The target was a RidA family protein from Betaproteobacteria.

Target sequence: MGVVAPGSRLVFVAGQGGETEDGRLPPDFSGQARQALANLCVALAAAGAEPADVVKLTVLIVDHDETRLRVLGEALDRVWGAAMKPTCTLIPVPRLALDGMLFEVEALAALPA

Starting nanobody, numbered sequentially along the chain: QVQLVESGGGLVQAGGSLRLSCAASGRTSSLFVTGWFRQAPGKEREIVGAIDHILDSIYYADSVRGRVTISRDYAQNTVYLQMNSLKPEDTAVYYCAASSRYRQVDVGDPNGYKYWGQGTQVTVSS

Computed backbone of the complex, before any changes:
């Protein structure tokens, strides 16, 4: 459960796909998941936030199955380690905005006043 | 606040192996890169290798490539440095360091790392 204190500054991070800096997508799901979380961390840093400040994730997955569930879990473990992970909803979707996209993550973070 | 503690150093014969550990505690989800550095007497600290926590990509310095392996256990917040085929010139204090800034600096630049462990001595006898 995530609780936000009164007066907190809210950070809304738009959905991040797995594109690399040159705009290309890794061909595999695991590569896209890792890159999307890296892109999320870049976006959080631009707002002065860190992964520890995230209170909610929403993850969108094309062709979801339990193998992809395990891959997601590993990617989150790389970012949060032994720390408590934010609340997270996984939504299987038929496709994402661009051809070849397999994974997208958006986040809500809270910073102290 | 993050604390880093190295362990696993010691005396080893040339040709031998050692495994160093860097255990992180505190607000560890703010860490993005762990680097291993070493400093021999009278020399500057130099990079041995580094691991990106998110992409799981690893860099090794040319001087140790093929002789070291870096790995990470996320559940225990621990990064390992496995060193093989050790030589007397590998004698140094080994430090782990962690960066809270992502994609910002050369991983070999000590100034890009905010947190440092106390160091662990590795001595390789001939």
């Amino acid at each position: 459960m995530g609780v936000v204190a009164p007066g907190s500054r809210l950070v809304f991070v738009a959905g991040q796909g797995g594109e690399t800096e040159d705009g290309r997508l890794p061909p595999d799901f695991s590569g896209q998941a890792r890159q999307a979380l890296a892109n999320l961390c870049v976006a959080l840093a631009a707002a002065g936030a860190e992964p520890a400040d995230v209170v909610k994730l929403t993850v969108l997955i094309v062709d979801h199955d339990e193998t992809r569930l395990r891959v997601l879990g590993e990617a989150l473990d790389r970012v949060w380690g032994a720390a408590m992970k934010p609340t997270c909803t996984l939504i299987p979707v038929p496709r994402l905005a661009l051809d070849g996209m397999l994974f997208e993550v958006e986040a809500l973070a809270a910073l102290p006043a | 606040q993050v604390q880093l503690v190295e362990s696993g150093g010691g005396l080893v014969q040339a040709g031998g192996s050692l495994r160093l550990s860097c255990a992180a505690s505190g607000r560890t989800s703010s860490l993005f890169v762990t680097g291993w550095f070493r400093q021999a007497p009278g020399k500057e600290r130099e990079i041995v290798g580094a691991i990106d926590h998110i992409l799981d990509s690893i860099y090794y310095a040319d001087s140790v490539r093929g002789r070291v392996t870096i790995s990470r256990d996320y559940a225990q917040n621990t990064v390992y440095l496995q060193m093989n085929s050790l030589k007397p010139e590998d004698t140094a204090v080994y430090y782990c360091a962690a960066s809270s800034r992502y994609r910002q600096v050369d991983v070999g630049d000590p100034n890009g790392y905010k947190y440092w462990g106390q160091g662990t001595q590795v001595t390789v006898s001939s």

All structures and binding effects described here were computed, and none was measured.

The first variant changed the nanobody's R to Q at position 27, D to E at position 56 and Y to G at position 102. Its predicted affinity stood below that of the starting design, which remained the template, the best design so far. In the template, R27 of CDR1 formed salt bridges with target E50 and D53, D56 of CDR2 paired with target R78, and Y102 of CDR3 lay against target A38 and V42. The variant could not be placed reliably on the target. Losing a charge and an aromatic ring may both have mattered, but the effects could not be separated.

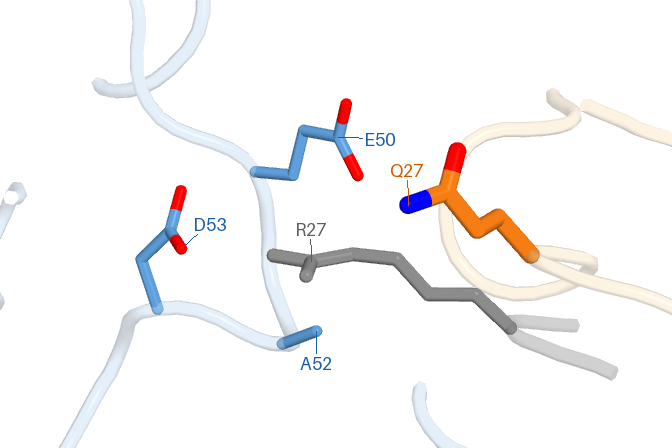
R to Q at position 27 near target E50, A52 and D53, with the old side chain gray, the new one orange and target residues blue. In every panel, a dashed line is a polar contact in that particular model; some don't hold up in repeat predictions, and the text doesn't count them.

The second variant changed only R to W at position 27. The predicted effect on binding was about neutral, and the template was kept. Tryptophan gave up the salt bridges and found no lasting partner. The nanobody shifted, losing hydrogen bonds to target R34 and R78 and a contact with L37, while its H53 gained a backbone hydrogen bond to target R78 and its Y102 reached target C41. These gains may have offset the losses.

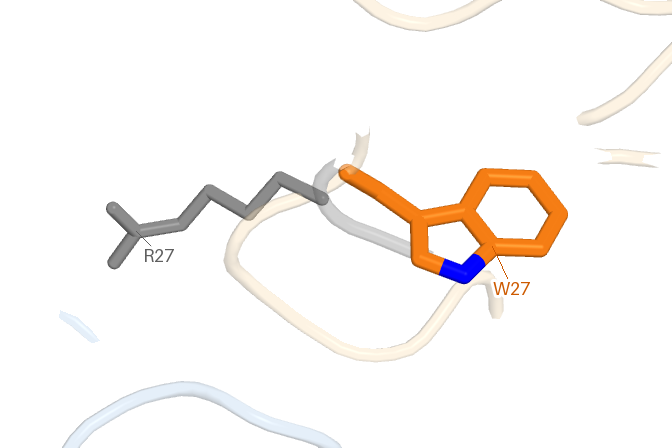
R to W at position 27, with the old binder laid onto the new pose and no target residue close enough to draw.

Next came R to P at position 101, in CDR3. The calculation rated this edit favorable for binding, and the variant became the template. Arginine had made no stable contact, and proline only grazed target A45. Nearby, binder Y102 gained contact with target C41, and binder D56 settled against target R78, although binder R103 let go of target E21 and V42. Proline restricts the backbone, so it may have helped by shaping the loop.

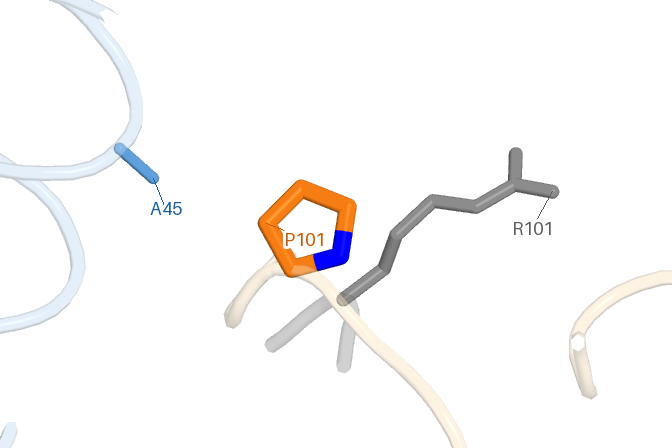
R to P at position 101, beside target A45.

The fourth variant combined R to H at position 27, I to Y at position 54 and P to S at position 101. Predicted affinity fell far below that of the template, and no dependable pose emerged. Binder I54, in CDR2, had rested on a hydrophobic patch formed by target L37, A38, C41 and V79, where tyrosine may have been too large. The variant also gave up the arginine paired with target E50 and the newly acquired proline.

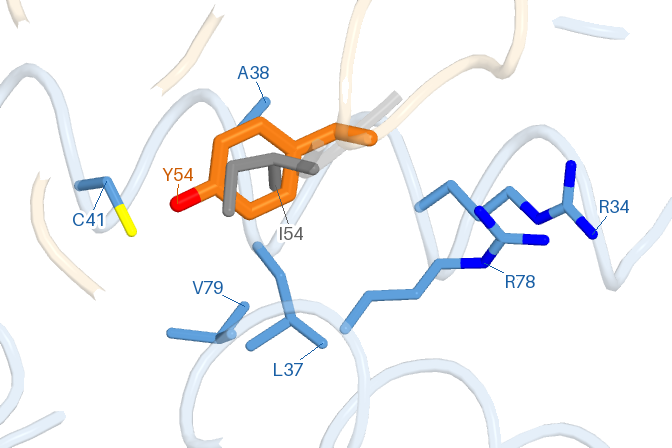
I to Y at position 54, among target R34, L37, A38, C41, R78 and V79.

The edit F to I at position 32, in CDR1, reduced predicted binding and was not kept. Phenylalanine had touched target P51, whereas isoleucine touched C41 instead. Both side chains are hydrophobic, so the loss suggested that the reach or flat shape of the ring mattered here.

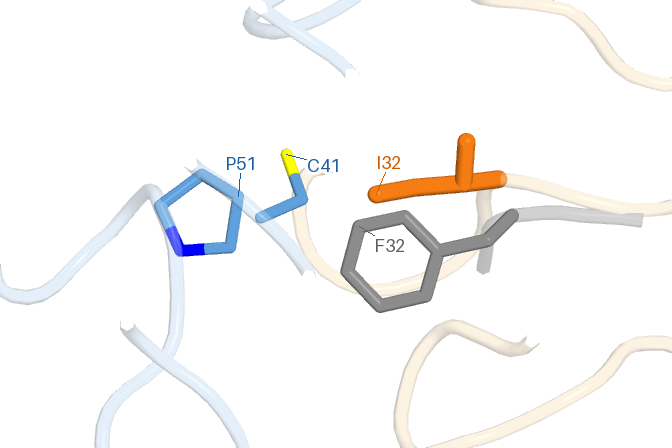
F to I at position 32, near target C41 and P51.

The sixth variant carried S to Y at position 29, F to M at position 32 and L to D at position 55. It was computed to be strongly unfavorable, and its placement was uncertain. In the template, S29 had lightly brushed target P51 and A52, and F32 had met P51. Binder L55 had lain against target Q35 and A38, with a backbone hydrogen bond to R34. Aspartate would put a charge against that partly nonpolar helix face, though crowding at position 29 or loss of the ring at 32 could also have contributed.

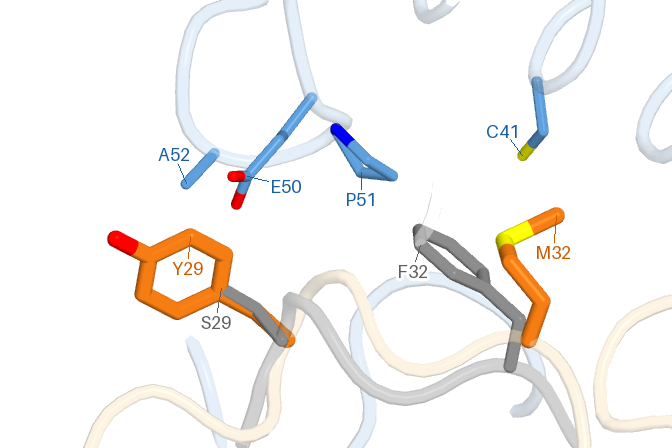
S to Y at position 29 and F to M at position 32, laid onto the earlier design's pose near target C41, E50, P51 and A52.

The seventh variant made three conservative edits: S to T at position 29, I to V at position 54 and D to E at position 106. Its predicted affinity stood above that of the template, which it replaced. Where serine had only brushed the surface, T29 fitted against target P51, A52 and W80 and hydrogen-bonded to E50 and the backbone of A52. Binder S30 and Y74 gained backbone hydrogen bonds to target E50 and A82, respectively. Valine kept target L37, A38 and V79 but lost C41, and position 106 in CDR3 had no steady partner before or after. Threonine, offering a methyl group as well as a hydroxyl, was the most plausible contributor, but it was not tested alone.

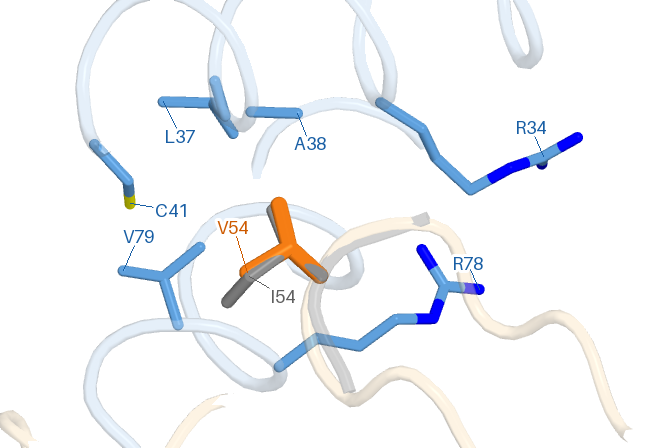
I to V at position 54, among target R34, L37, A38, C41, R78 and V79.

The effect of L to F at position 55 was a large reduction in predicted binding, so leucine stayed. Phenylalanine preserved the backbone hydrogen bond to target R34 and the contacts with R34, Q35 and A38. Its neighbors fared less well: binder V54 lost target L37, and binder D56 no longer lay snugly against target R78. The larger ring may have propped CDR2 away from the surface, an example of how an edit can keep its own contacts while disturbing others.

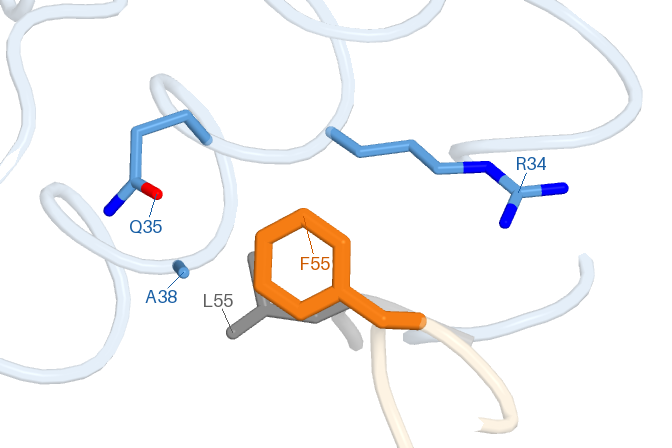
L to F at position 55, beside target R34, Q35 and A38.

The edit F to I at position 32 was then tried on the newer template. This time the prediction was strongly unfavorable, with no reliable pose. Here F32 had spanned target C41 and P51. With valine at binder position 54 no longer reaching C41, the ring may have become harder to replace.

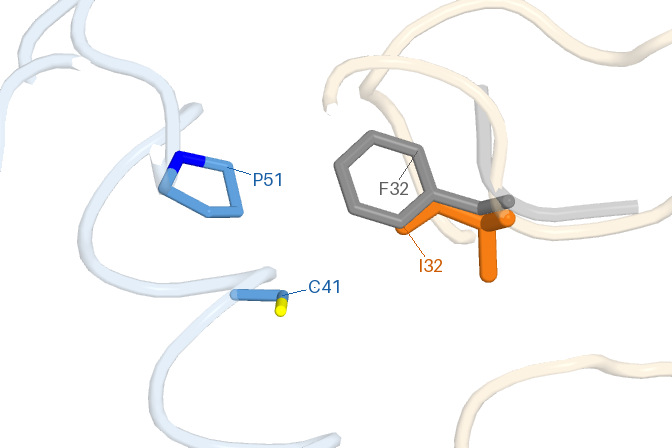
F to I at position 32, with target C41 and P51.

The tenth variant changed D to H at position 52 and H to N at position 53, both in CDR2, and V to G at position 105 in CDR3. Predicted affinity rose above that of the template, and all three edits were carried forward. Binder H52 just reached target A38, where aspartate had lacked a steady partner. N53 grazed target R78 as histidine had, and position 105 stayed out of steady contact. The clearer changes lay elsewhere: binder F32 and P101 gained target V42, while Y102 left V42 and hydrogen-bonded to the backbone of target A45. The loops appeared to have settled differently, though no single edit could be credited.

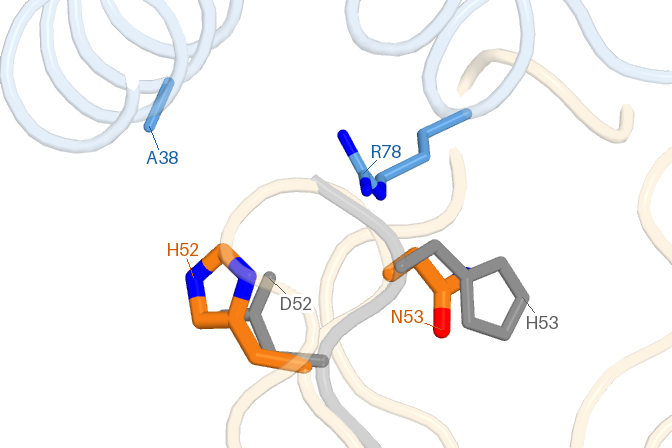
D to H at position 52 and H to N at position 53, near target A38 and R78.

The edit R to N at position 103 had essentially no effect on predicted binding and was not adopted. Neither side chain held a lasting contact. The arginine had already lost its salt bridge to target E21 when proline entered position 101, which probably left little to lose.

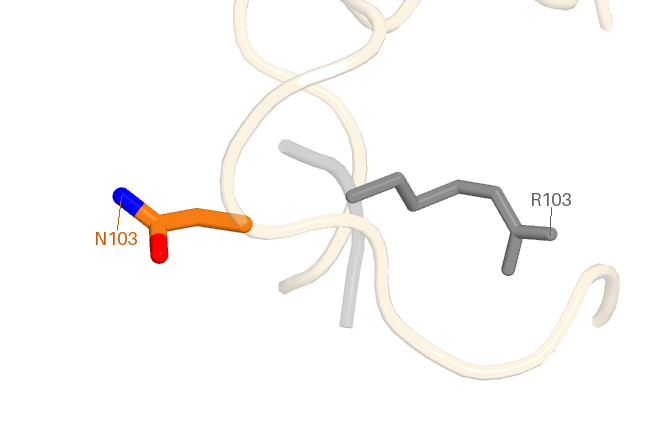
R to N at position 103, with the old binder laid onto the new pose and no target residue close enough to draw.

The twelfth variant joined T to N at position 29, H to Y at position 52 and P to F at position 101. The calculation rated it highly unfavorable and yielded no trustworthy pose. Binder T29 had been closely fitted to target E50, P51, A52 and W80, and binder P101 by now lay on target C41, V42 and A45. Asparagine lacks threonine's methyl group, and the larger rings at positions 52 and 101 may have crowded the target helix.

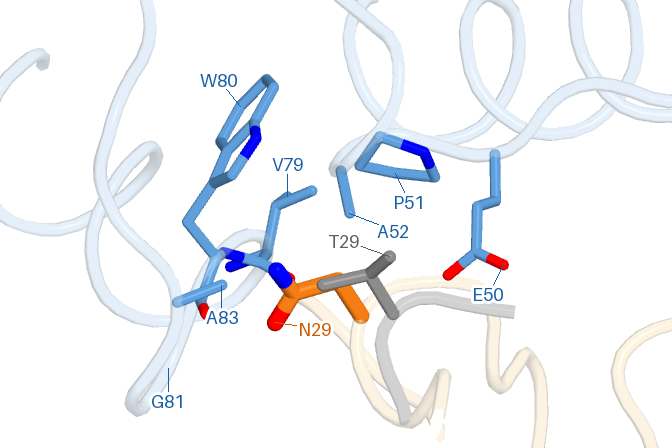
T to N at position 29, laid onto the earlier design's pose near target E50, P51, A52, V79, W80, G81 and A83.

With S to T at position 100, in CDR3, predicted affinity stood above that of the template, and the variant took its place. Neither residue made steady contact with the target, so the contacts did not explain the gain. A branched side chain might have steadied the loop next to P101.

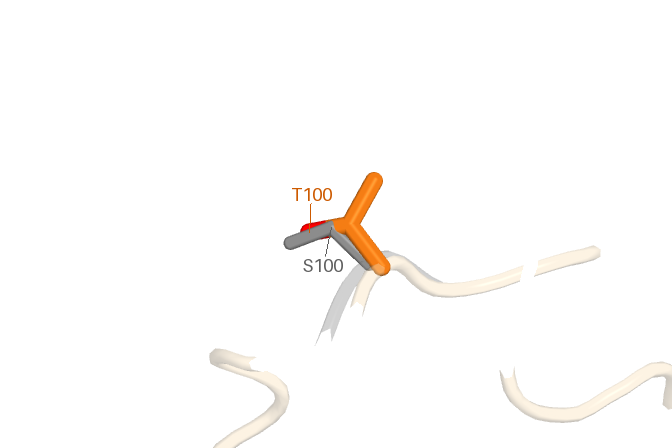
S to T at position 100, with no target residue close enough to draw.

The fourteenth variant introduced T to Q at position 29, S to P at position 30 and L to Q at position 55. The predicted effect was a large reduction in binding, and the pose was unresolved. Binder S30 had made a backbone hydrogen bond to target E50, and proline has no amide hydrogen to donate. Glutamine might also have been too long for the T29 site and too polar to replace leucine against target A38.

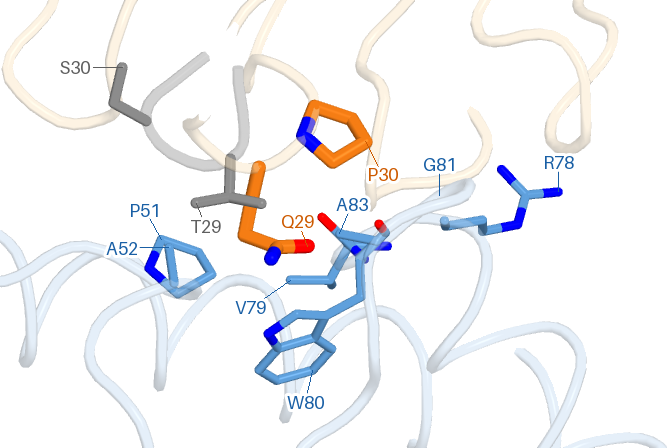
T to Q at position 29 and S to P at position 30, near target P51, A52, R78, V79, W80, G81 and A83.

The next variant had R to M at position 27, F to V at position 32 and V to Y at position 54. It was computed to be very unfavorable and could not be positioned with confidence. Methionine could not reproduce the salt bridges to target E50 and D53. Valine was probably too short to cover target A38, C41 and V42 as F32 had, consistent with the isoleucine results. Tyrosine added bulk where binder V54 had met target L37, A38 and V79.

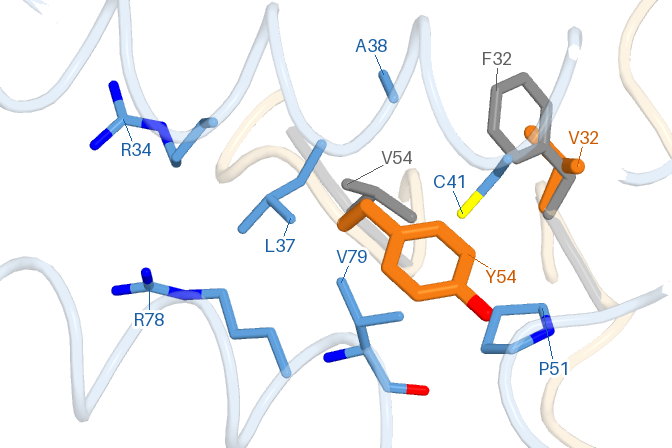
F to V at position 32 and V to Y at position 54, laid onto the earlier design's pose near target R34, L37, A38, C41, P51, R78 and V79.

After R to S at position 27, P to N at position 101 and Y to R at position 102, predicted affinity stood far below that of the template. No reliable complex was obtained. Binder P101 and Y102 had together covered target C41, V42, A45 and A46, with Y102 hydrogen-bonded to the backbone of A46. Asparagine and arginine were probably poor matches for this nonpolar stretch, and serine also removed the charge facing target E50 and D53.

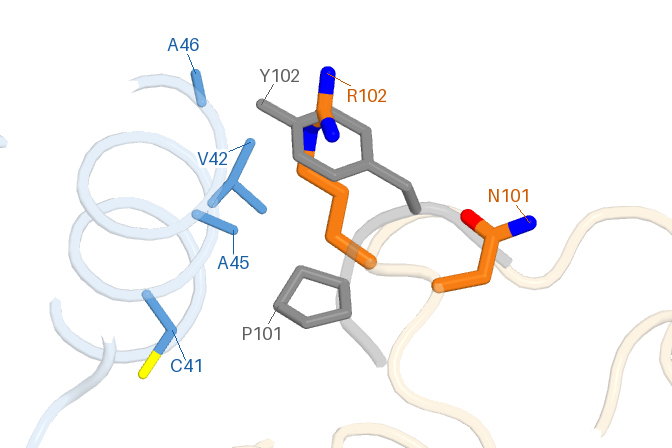
P to N at position 101 and Y to R at position 102, beside target C41, V42, A45 and A46.

The seventeenth variant combined V to Y at position 54, D to K at position 56 and Y to V at position 102. Modelled binding was greatly reduced, and the pose was again uncertain. Binder D56 had formed a salt bridge with target R78, which lysine would be expected to repel. The other edits enlarged the side chain facing target L37 and V79 and removed the ring from A45 and A46, so charge reversal was only one possible cause.

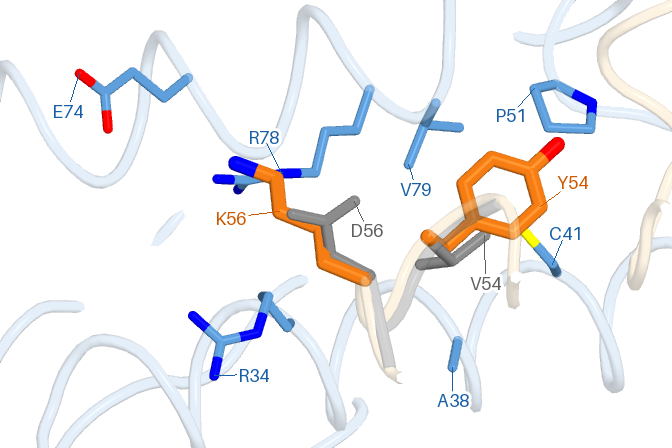
V to Y at position 54 and D to K at position 56, laid onto the earlier design's pose near target R34, A38, C41, P51, E74, R78 and V79.

Another variant carried S to Y at position 30, V to Y at position 54 and Y to L at position 102. The prediction was sharply unfavorable, without a credible pose. A large ring replaced the serine beside target E50, and leucine offered no hydroxyl for the target backbone near A46. Every variant with tyrosine at position 54 had fared very poorly, suggesting limited room there, although that edit never appeared alone.

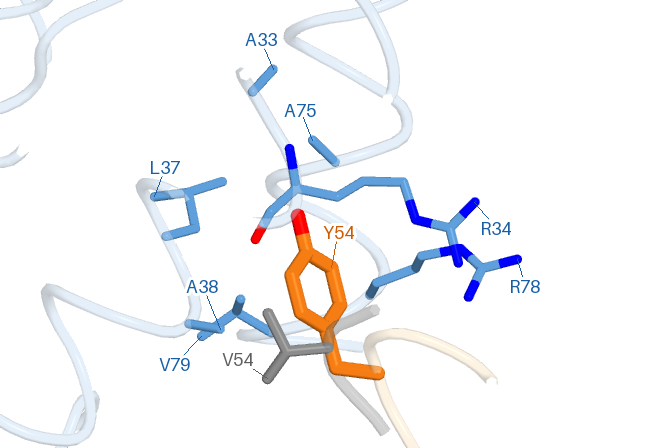
V to Y at position 54, among target A33, R34, L37, A38, A75, R78 and V79.

The nineteenth variant changed R to L at position 27, T to S at position 29 and N to S at position 53. Its predicted affinity stood far below that of the template, and its placement was unreliable. Binder N53 had only skimmed target R78, so the CDR1 edits seemed likelier causes. Leucine gave up the salt bridges to target E50 and D53, and serine lacked the methyl group that may have seated T29 against target P51, A52 and W80.

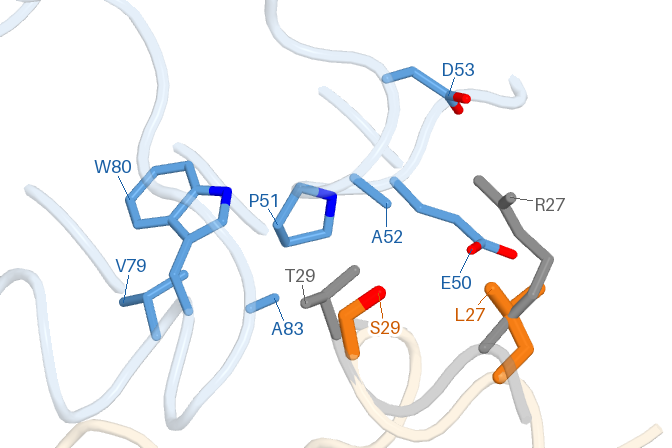
R to L at position 27 and T to S at position 29, near target E50, P51, A52, D53, V79, W80 and A83.

The best design overall was the thirteenth variant, which had a confidently modelled interface and far better predicted binding than the starting nanobody. It had acquired T29, H52, N53, V54, T100, P101, G105 and E106.

Its sequence was: QVQLVESGGGLVQAGGSLRLSCAASGRTTSLFVTGWFRQAPGKEREIVGAIHNVLDSIYYADSVRGRVTISRDYAQNTVYLQMNSLKPEDTAVYYCAASTPYRQGEVGDPNGYKYWGQGTQVTVSS

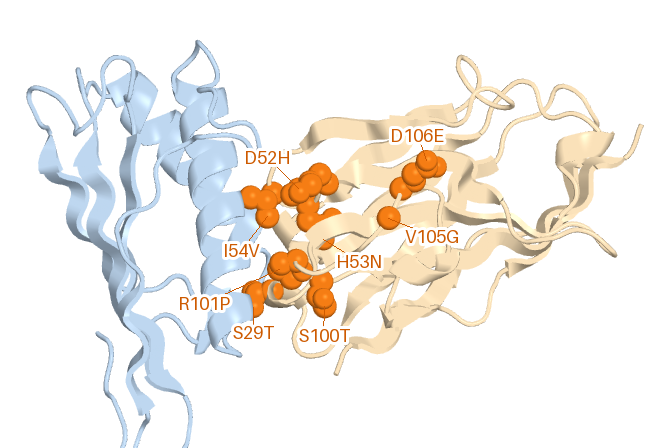
The whole final complex, with the target pale blue, the binder pale orange and side chains that differ from the start as orange spheres.

Taken together, the predictions favored closely fitting nonpolar side chains on the target helix running from R34 to A46, with polar contacts on either side. On the binder, this meant phenylalanine at position 32, a compact aliphatic residue at 54, leucine at 55, proline at 101 and tyrosine at 102. Threonine at 100 helped without steady contact, and position 103 tolerated asparagine.

On one side, the favored design met the target's E50 to D53 segment with arginine at 27, threonine at 29 and serine at 30, although tryptophan at 27 did about as well in an early, shifted pose. On the other, it met target R78 with aspartate at 56 and the unedited framework residues R72 and Y74, the latter also bonding to the backbone of target A82.

The clearest edits to avoid, each tested alone, were isoleucine at 32 and phenylalanine at 55. The predictions also disfavored tyrosine at 54, larger residues at 29 or 30, polar residues at 55, a positive charge at 56 and replacement of P101 or Y102, but only in combination with other edits.